The target was a bacterial GCN5-related N-acetyltransferase.

Target sequence: MEYYFENLSNEDRKPVIDIFNHYIENSFAAYFENKVSYDFFNGFMRISEGYPRIAVKSNNGELIGFALLRPYNPIPTFRRTAVISYFIKPTHIRKGIGKSILENLIGKAKEMGIDSILASISSLNEISINFHLKNGFMKCGVLSKVGHKFGKDFDEILMQKIL

Starting nanobody, numbered sequentially along the chain: ELQLVESGGGLVQAGGSLTVSCAASGRTFSIWTMGWSRQAPGKERELVAGIRWDGITSYADTVKGRFTISRDNAKNTLYLQMNSLKPEDTAMYYCAAVKILGVSMFKEYWGQGTQVTVSG

Structure prediction before any mutation:
């Protein structure tokens, strides 16, 4: 394979936020309207504490993607449910990396007793919706016209994979 | 609303020890993932230590073995015990907490900070 996984670490801060900011400014895959500072990386690490989180690196050590699970809700009643987030550098999409990320995180989720994974996807991100459907997620909710970005309204599509 | 107030900073000699604490307001202290970050002049704010609601802890490599994070849910207080302090530990220390805003979003909160200065 032309890439490998490592645990996400502080050294990944700059390239992680650069990828995230690309999607903030150029897509509906991230819901922020404006770029975040590199300090936002601390938020990713804190929310995912004790949950699987990975860096995706090319064979030359370049970070080309990242992914994490985090709690759906910190109240103990909801501890078996996680939320997935992942982003792949645009130059490396459509190479099977997304499926490999998902398989890795699902395996780790099962090991820690997670039995439900949720994703929140903009209705205008049809590629992501179809990817998740093909990988065993089902639509479990639609929040109609709750988002607005780039002058366009969108729905929040909630998708769930039961493990 | 969550409010975080740090205290216990001060001047300490290299090799010394100091405990900083964070008083948190709110009835949901025990379910937050919380931690400490620090910011030295001209540098990024970096994660120092974290503690989950279930007690799992994490530490930056630069402080492992020297710093200990703990929480007292009865007192709504977070602690950072800092031992074997070095001049490079000099920074403003911030208590931080993460609030989940739904499936799509989360937000980190932090207080005003407490200054730790290590001389030597």
């Amino acid at each position: 394979m032309e890439y490998y996984f490592e645990n996400l670490s502080n050294e990944d801060r700059k390239p992680v936020i650069d990828i995230f900011n690309h999607y903030i400014e150029n897509s509906f895959a991230a819901y922020f309207e404006n770029k975040v500072s590199y300090d936002f990386f601390n938020g990713f690490m804190r929310i995912s504490e004790g949950y699987p989180r990975i860096a995706v690196k090319s064979n030359n050590g370049e970070l080309i993607g990242f992914a994490l699970l985090r709690p759906y809700n910190p109240i103990p009643t909801f501890r078996r449910t996680a939320v997935i987030s992942y982003f792949i550098k645009p130059t490396h999409i459509r190479k099977g990396i997304g499926k490999s990320i998902l398989e890795n995180l699902i395996g780790k989720a099962k090991e820690m007793g997670i039995d439900s994974i949720l994703a929140s996807i903009s209705s205008l991100n049809e590629i992501s919706i179809n990817f998740h459907l093909k990988n065993g997620f089902m639509k479990c909710g639609v929040l109609s016209k709750v988002g607005h970005k780039f002058g366009k309204d969108f729905d929040e599509i909630l998708m769930q994979k039961i493990l | 609303e969550l409010q975080l107030v740090e205290s216990g900073g001060g001047l300490v000699q290299a090799g010394g020890s100091l405990t900083v604490s964070c008083a948190a307001s709110g009835r949901t202290f025990s379910i937050w993932t919380m931690g400490w970050s620090r910011q030295a002049p001209g540098k990024e704010r970096e994660l120092v230590a974290g503690i989950r609601w279930d007690g799992i802890t994490s530490y930056a490599d630069t402080v492992k073995g020297r710093f200990t994070i703990s929480r007292d849910n009865a007192k709504n207080t977070l602690y950072l015990q800092m031992n074997s302090l070095k001049p490079e530990d000099t920074a403003m220390y911030y208590c931080a907490a993460v609030k989940i805003l739904g499936v799509s979003m989360f937000k980190e909160y932090w207080g005003q900070g407490t200054q730790v200065t290590v001389s030597g």

All structures and binding outcomes here were computed by a model, and none was measured.

Round 1 made the edit Phe106Trp in the binder's CDR3, where the phenylalanine had rested against the target's helical residues Phe40, Gly43, Phe44 and Ile47. On evaluation, this binder was predicted to bind more strongly than the starting design, and it became the incumbent, the design to beat. Tryptophan kept those contacts and also reached target Arg70. The larger ring probably covered this mostly hydrophobic patch more fully.

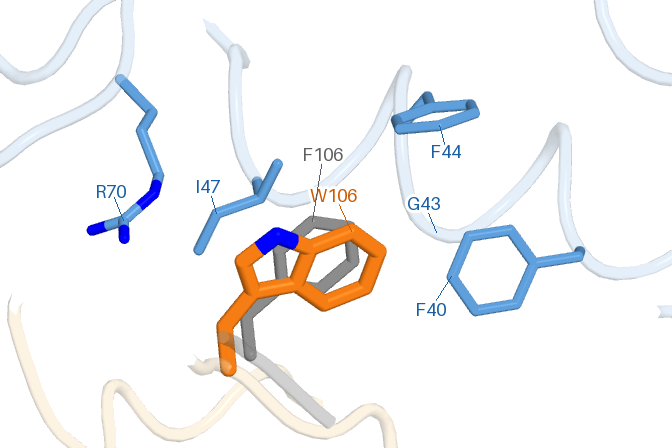
Phe106Trp is shown with the old side chain in gray, the new one in orange, and target Phe40, Gly43, Phe44, Ile47 and Arg70 in blue. These views use one predicted model apiece and draw its polar contacts as dashes; the text follows the consensus of the predictions, so the two can differ.

Round 2 combined Ile31Phe and Gly35Asp in CDR1. The isoleucine had only grazed target Pro74 and Ile75, and the glycine target Arg46. The model suggested that the pair left affinity far lower than before, so the incumbent stayed. Phe31 settled against target Ile75 and Asp35 formed a salt bridge with target Arg46, while binder Ile100 lost contact with target Ile47. Burying a charge may have cost more than the bridge repaid, though neither edit was tested alone.

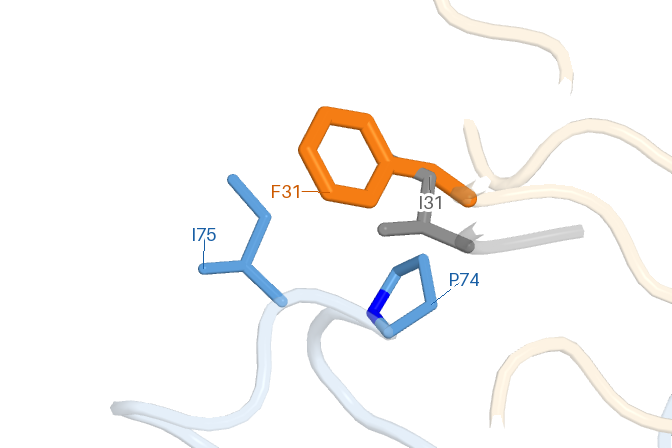
Ile31Phe is shown beside target Pro74 and Ile75.

Round 3 paired Gly50Tyr in CDR2 with Ile100Val in CDR3. The glycine had brushed target Arg46 and Glu49, and the isoleucine had lain against target Ile47, Pro71 and Pro74. Predicted binding went down sharply, and both edits were dropped. The model could not place this binder reliably, leaving no contacts to read. Tyrosine may have lacked room, or the shorter valine may have left a gap.

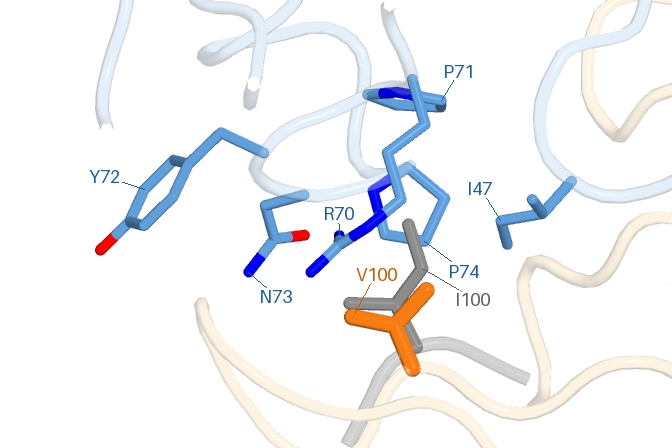
Ile100Val is shown with target Ile47 and the stretch from Arg70 to Pro74.

Round 4 tried Gly102Leu in CDR3, where the glycine had made a backbone hydrogen bond to target Arg70. The variant's computed affinity was similar to the incumbent's, and it was not adopted. Leucine only skimmed that arginine, and the hydrogen bond was gone. The position apparently had room for a side chain but offered leucine little to touch.

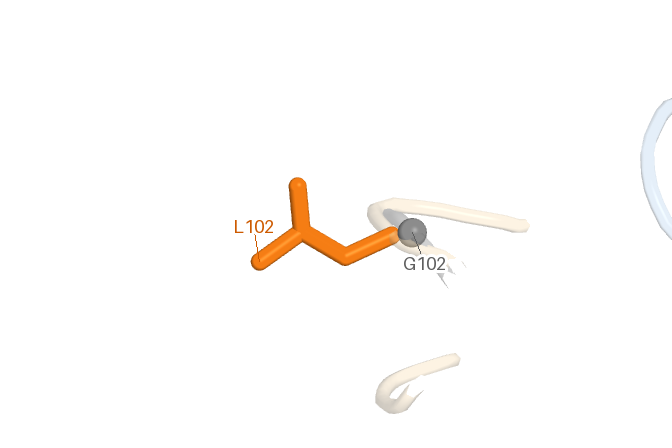
Gly102Leu is shown with no target residue near enough to be drawn.

Round 5 joined Trp53Phe in CDR2 to Gly102Ala. The tryptophan had contacted target Tyr51, Pro71 and Pro74, while the glycine had its backbone bond to target Arg70. The pair was predicted to be an improvement and was carried forward. Phe53 held both prolines but gave up the tyrosine, and Ala102 kept the bond. A smaller ring may have sufficed for the prolines, and alanine may have stiffened CDR3, but their contributions could not be separated.

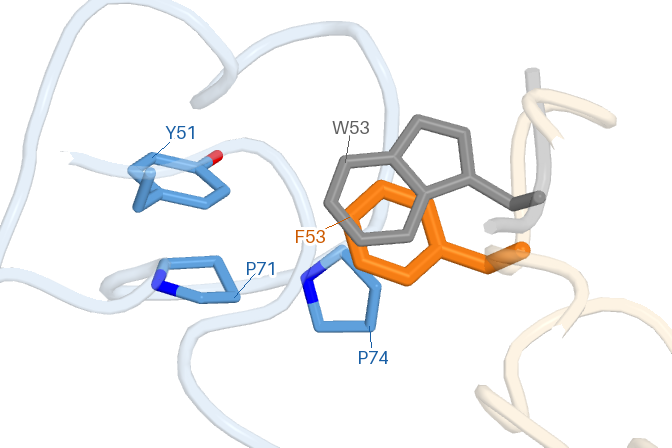
Trp53Phe is shown with target Tyr51, Pro71 and Pro74.

Round 6 introduced Gly35Trp and Trp106Tyr. The glycine had lightly touched target Arg46, and Trp106 had covered target Phe40, Gly43, Phe44, Ile47 and Arg70. When evaluated, this binder was expected to bind far more weakly than the incumbent, and it was discarded. No trustworthy arrangement of the complex emerged. Together with round 2, this hinted that binder position 35 had little spare room, although the smaller, hydroxyl-bearing ring at 106 could also have hurt.

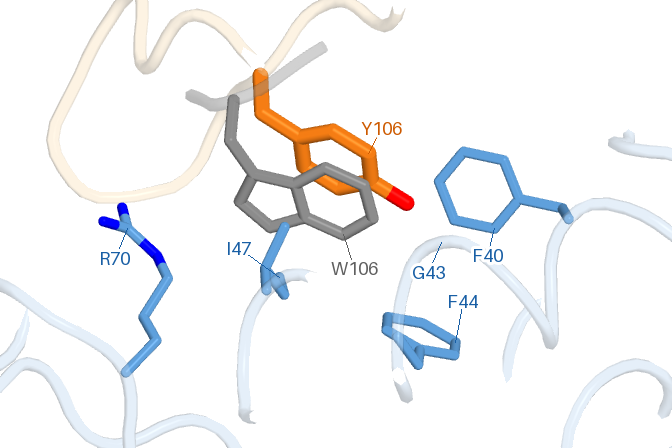
Trp106Tyr is shown among target Phe40, Gly43, Phe44, Ile47 and Arg70.

Round 7 spanned the three CDRs with Ile31Leu, Ile56Val, Thr57Asn and Met105Ser. Ile31 had leaned on target Pro74 and Met105 on target Phe32, while Thr57 had grazed target Glu49 and Ile56 had no consistent partner. The model put affinity higher than before, and all four edits entered the incumbent. Leu31 reached both Pro74 and Ile75 of the target. The rest made only glancing contact: Val56 with target Glu49 and Gly50, Asn57 with the same glutamate, and Ser105 with target Arg70. In the binder's framework, Arg45 gained a salt bridge to target Asp39, though binder Glu44 also neared that like charge. The bridge and the leucine's reach were both plausible contributors.

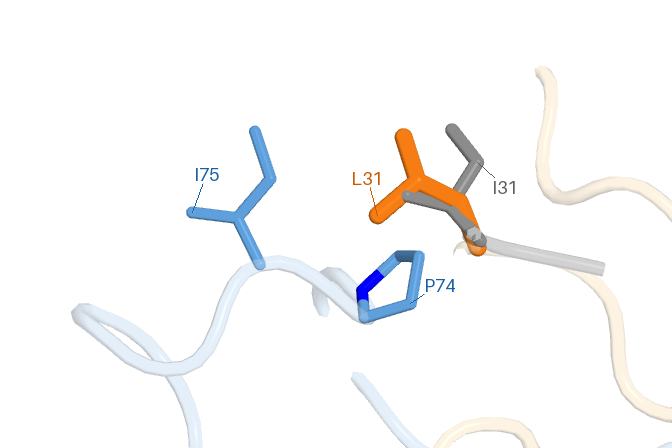
Ile31Leu is shown next to target Pro74 and Ile75.

Round 8 applied the reversions Leu31Ile and Asn57Thr. The leucine had contacted target Pro74 and Ile75, and the asparagine had just reached target Glu49. Modelled binding went down, so the incumbent stood. Ile31 lost target Ile75, whereas Thr57 behaved much like asparagine. At least one of these positions therefore mattered, and the contacts pointed tentatively to leucine's shape fitting the target loop better.

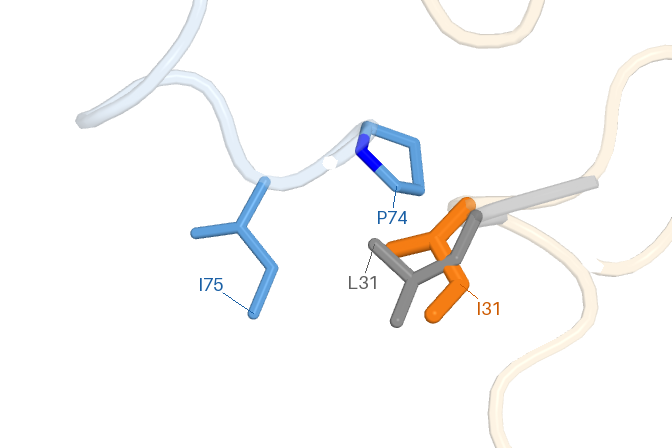
Leu31Ile is shown next to target Pro74 and Ile75.

Round 9 placed Ala102Glu and Ser104Arg in CDR3. The alanine had bonded through its backbone to target Arg70, and the serine had sat against target Tyr31 while hydrogen bonding to target Glu156. Against the incumbent, the variant's predicted affinity was far lower, and it was set aside. Glu102 kept the backbone bond. Arg104 touched target Tyr31 and Ser120 but made no bond to the target's glutamate, and the framework bridge to target Asp39 disappeared. Arginine may have been too long to use the opposite charge nearby.

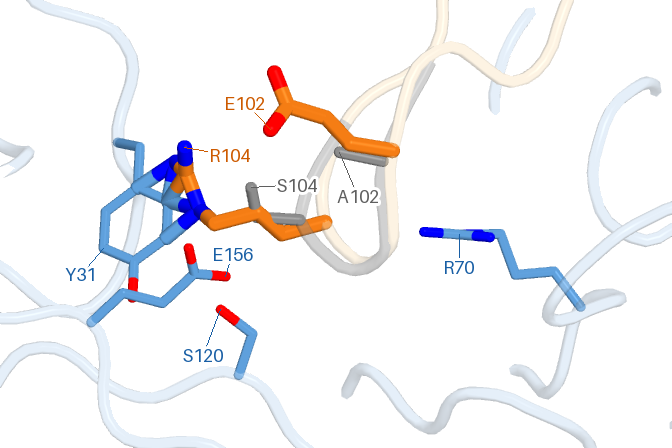
Ser104Arg and Ala102Glu are shown with target Tyr31, Arg70, Ser120 and Glu156.

Round 10 made Ser104Met alone, again replacing the serine that engaged target Tyr31 and Glu156. By the model's estimate this was a large setback, and serine stayed. Methionine lost both partners and lay instead against target Val83, Ala119 and Ser120. The binder also lost its bridge to target Asp39 and the hydrogen bond from its Arg52 to the backbone of target Glu49. New packing seemed a poor substitute for a small, well-placed hydroxyl.

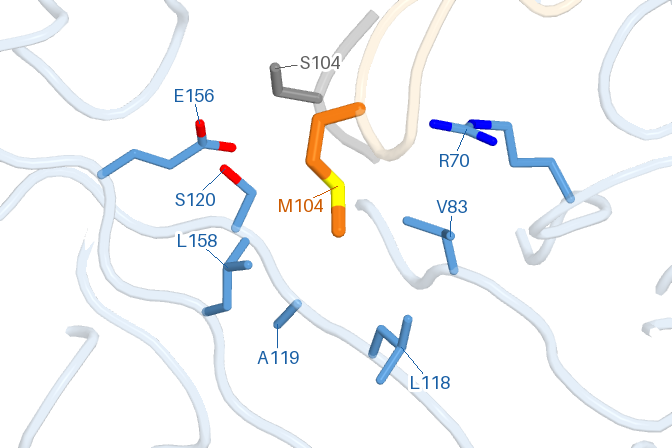
Ser104Met is shown with target residues including Val83, Ala119, Ser120 and Glu156.

Round 11 combined Phe53Trp, Val56Ile, Ser105Phe and Trp106Phe. Phe53 had rested on target Pro71 and Pro74, and Trp106 on the target's helical patch and Arg70. Val56 had brushed target Glu49 and Gly50, and Ser105 target Arg70. Evaluation predicted weaker binding than the incumbent's, and none of the edits was kept. Positions 53 and 56 retained their partners, Phe105 gained target Phe32, and Phe106 lost target Arg70. The bonds to target Asp39 and the Glu49 backbone also went. The result was consistent with round 1's preference for tryptophan at 106, without isolating it.

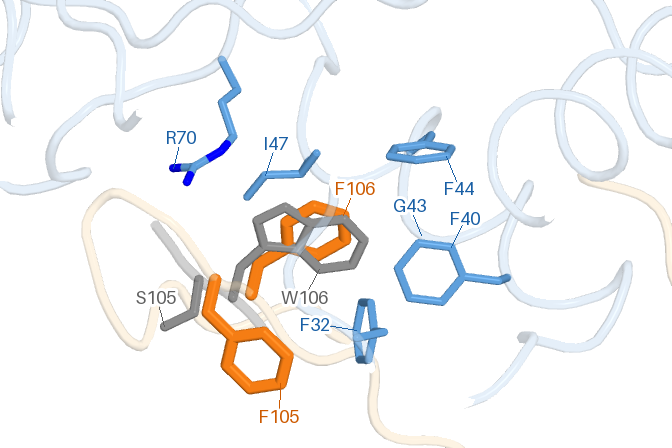
Trp106Phe and Ser105Phe are shown with target Phe32, Phe40, Gly43, Phe44, Ile47 and Arg70.

Round 12 tried Ser104Asp, exchanging the hydroxyl beside target Tyr31 and Glu156 for a carboxylate. The model suggested that this left affinity lower than before, and the incumbent remained. Asp104 contacted target Tyr31 and Ser120 but did not bond to target Glu156, which probably repelled it. Once more the bonds to target Asp39 and the Glu49 backbone were lost. Aspartate's compactness might explain why it cost less than methionine.

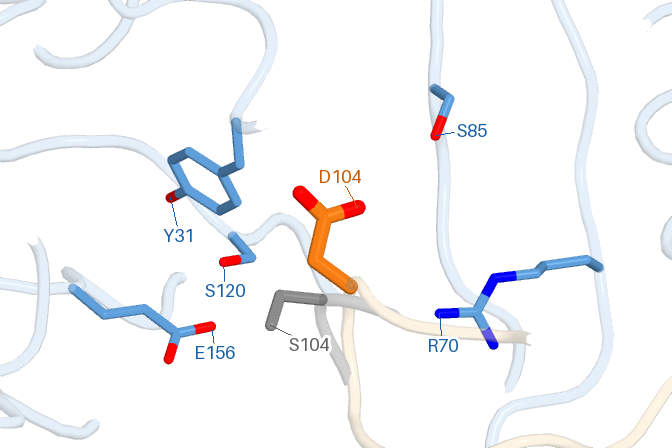
Ser104Asp is shown with target Tyr31, Arg70, Ser85, Ser120 and Glu156.

Round 13 paired Trp32Leu in CDR1 with Ala102Thr. The tryptophan had made no lasting target contact, and the alanine had held its backbone bond to target Arg70. Predicted binding went up, and both edits were carried forward. Leu32 likewise found no steady partner and Thr102 kept the bond, while binder Leu31 slipped off target Ile75. The contacts did not explain the gain.

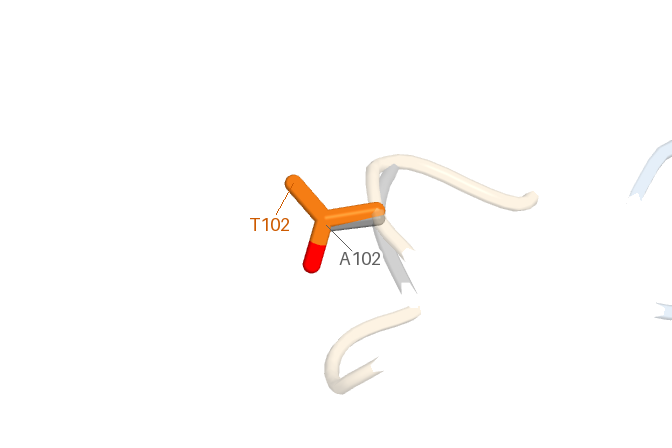
Ala102Thr is shown with no target residue close enough to appear.

Round 14 made Phe53Trp, Asn57Leu, Ser104Lys and Glu108Arg. On the target, the phenylalanine had met Pro71 and Pro74, the asparagine had grazed Glu49, the serine had engaged Tyr31 and Glu156, and the CDR3 glutamate had hydrogen bonded to the Gly43 backbone. The variant's computed affinity was far below the incumbent's, and it was rejected. The model found no dependable binding position. Lysine at 104 fitted the pattern of costly serine replacements, and target Arg46 may have repelled binder Arg108, but both ideas remained guesses.

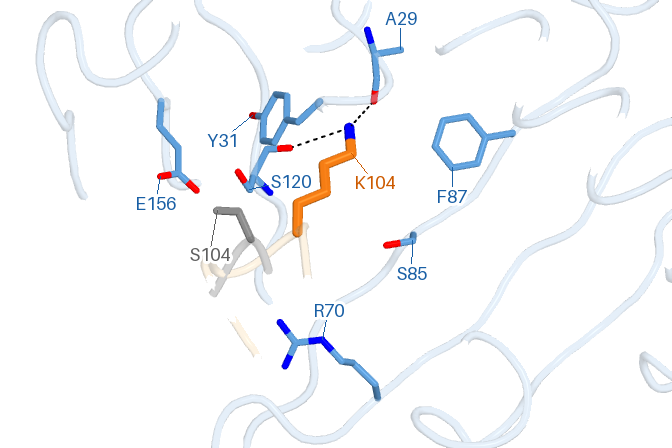
Ser104Lys is shown with target residues including Tyr31, Arg70, Ser120 and Glu156.

Round 15 combined Thr33Glu in CDR1 and Asn57Thr with Val98Leu and Val103Leu in CDR3. Thr33 had pressed on target Arg46 and Glu49, with Asn57 brushing the latter, and Val98 on target Arg46 and Ile47. Val103 had nestled against target Tyr72, Val83 and Leu118, its backbone bonded to target Arg70. The set was predicted to be a major setback and was not retained. Both leucines kept the valines' partners, with Leu103 adding target Ser120, and Thr57 changed little. Glu33 only skimmed target Arg46 and Pro74. Repulsion from target Glu49 was a plausible cause, as was crowding by the leucines.

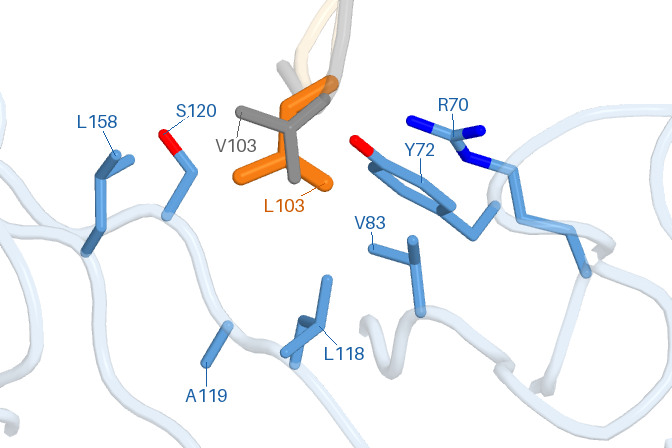
Val103Leu is shown with target residues including Arg70, Tyr72, Val83, Leu118 and Ser120.

Round 16 tried Val103Ile and Glu108Ile. The valine had contacted target Arg70, Tyr72, Val83 and Leu118, and the glutamate had bonded to the backbone of target Gly43. On evaluation, this binder was expected to bind about as strongly as the incumbent, which stayed. Ile103 kept the backbone bond and traded target Val83 for Leu158, while Ile108 replaced a hydrogen bond with packing against target Asn42 and Gly43. Either both edits were tolerated or their effects cancelled.

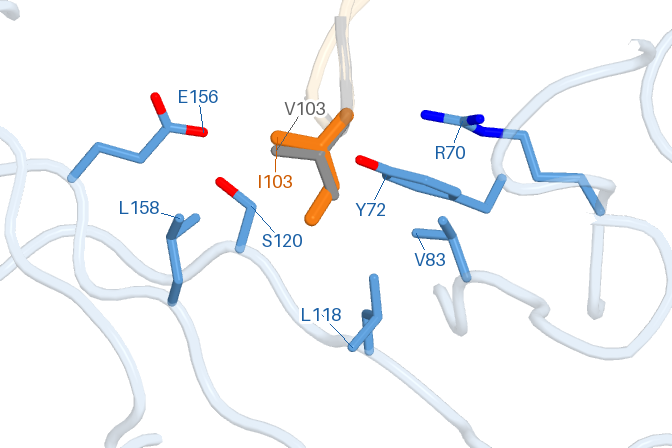
Val103Ile is shown with target residues including Arg70, Tyr72, Val83, Leu118 and Leu158.

The best design overall came from round 13 and was predicted to bind far more strongly than the start. It carried Ile31Leu, Trp32Leu, Trp53Phe, Ile56Val, Thr57Asn, Gly102Thr, Met105Ser and Phe106Trp.

Final sequence: ELQLVESGGGLVQAGGSLTVSCAASGRTFSLLTMGWSRQAPGKERELVAGIRFDGVNSYADTVKGRFTISRDNAKNTLYLQMNSLKPEDTAMYYCAAVKILTVSSWKEYWGQGTQVTVSG

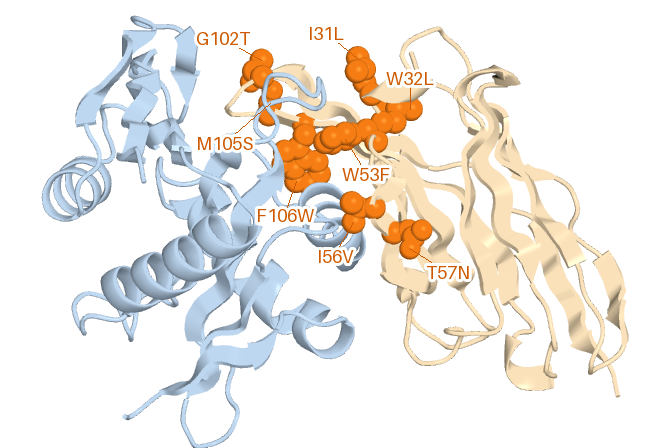
The whole final complex is shown with the target in pale blue, the binder in pale orange, and side chains that differ from the start as orange spheres.

The predictions favored a binder whose CDR3 carried much of the interface. The clearest preferences, each isolated by single edits, were tryptophan at 106 over the target's hydrophobic helical patch and Arg70, and serine at 104 beside target Glu156. Aliphatic side chains at binder positions 98, 100 and 103 covered target Ile47, Pro71, Pro74 and the surface around Tyr72, while the backbone at 102 and 103 bonded to target Arg70.

Outside CDR3, where the evidence came from grouped edits, the favored binder set Leu31 and Phe53 against target Pro74. Its unchanged Thr33, Arg52 and Ser58 met target Glu49, and its framework added polar links from Ser37 to target Arg46 and from Arg45 to target Asp39.

The predictions disfavored long or charged side chains at binder position 104. Less certainly, they argued against replacing the binder's glycines at 35 and 50, or placing an acid at 33 near target Glu49. Added contacts were often outweighed when existing ones were lost, so the model favored side chains that fitted the available space and left the surrounding polar bonds intact.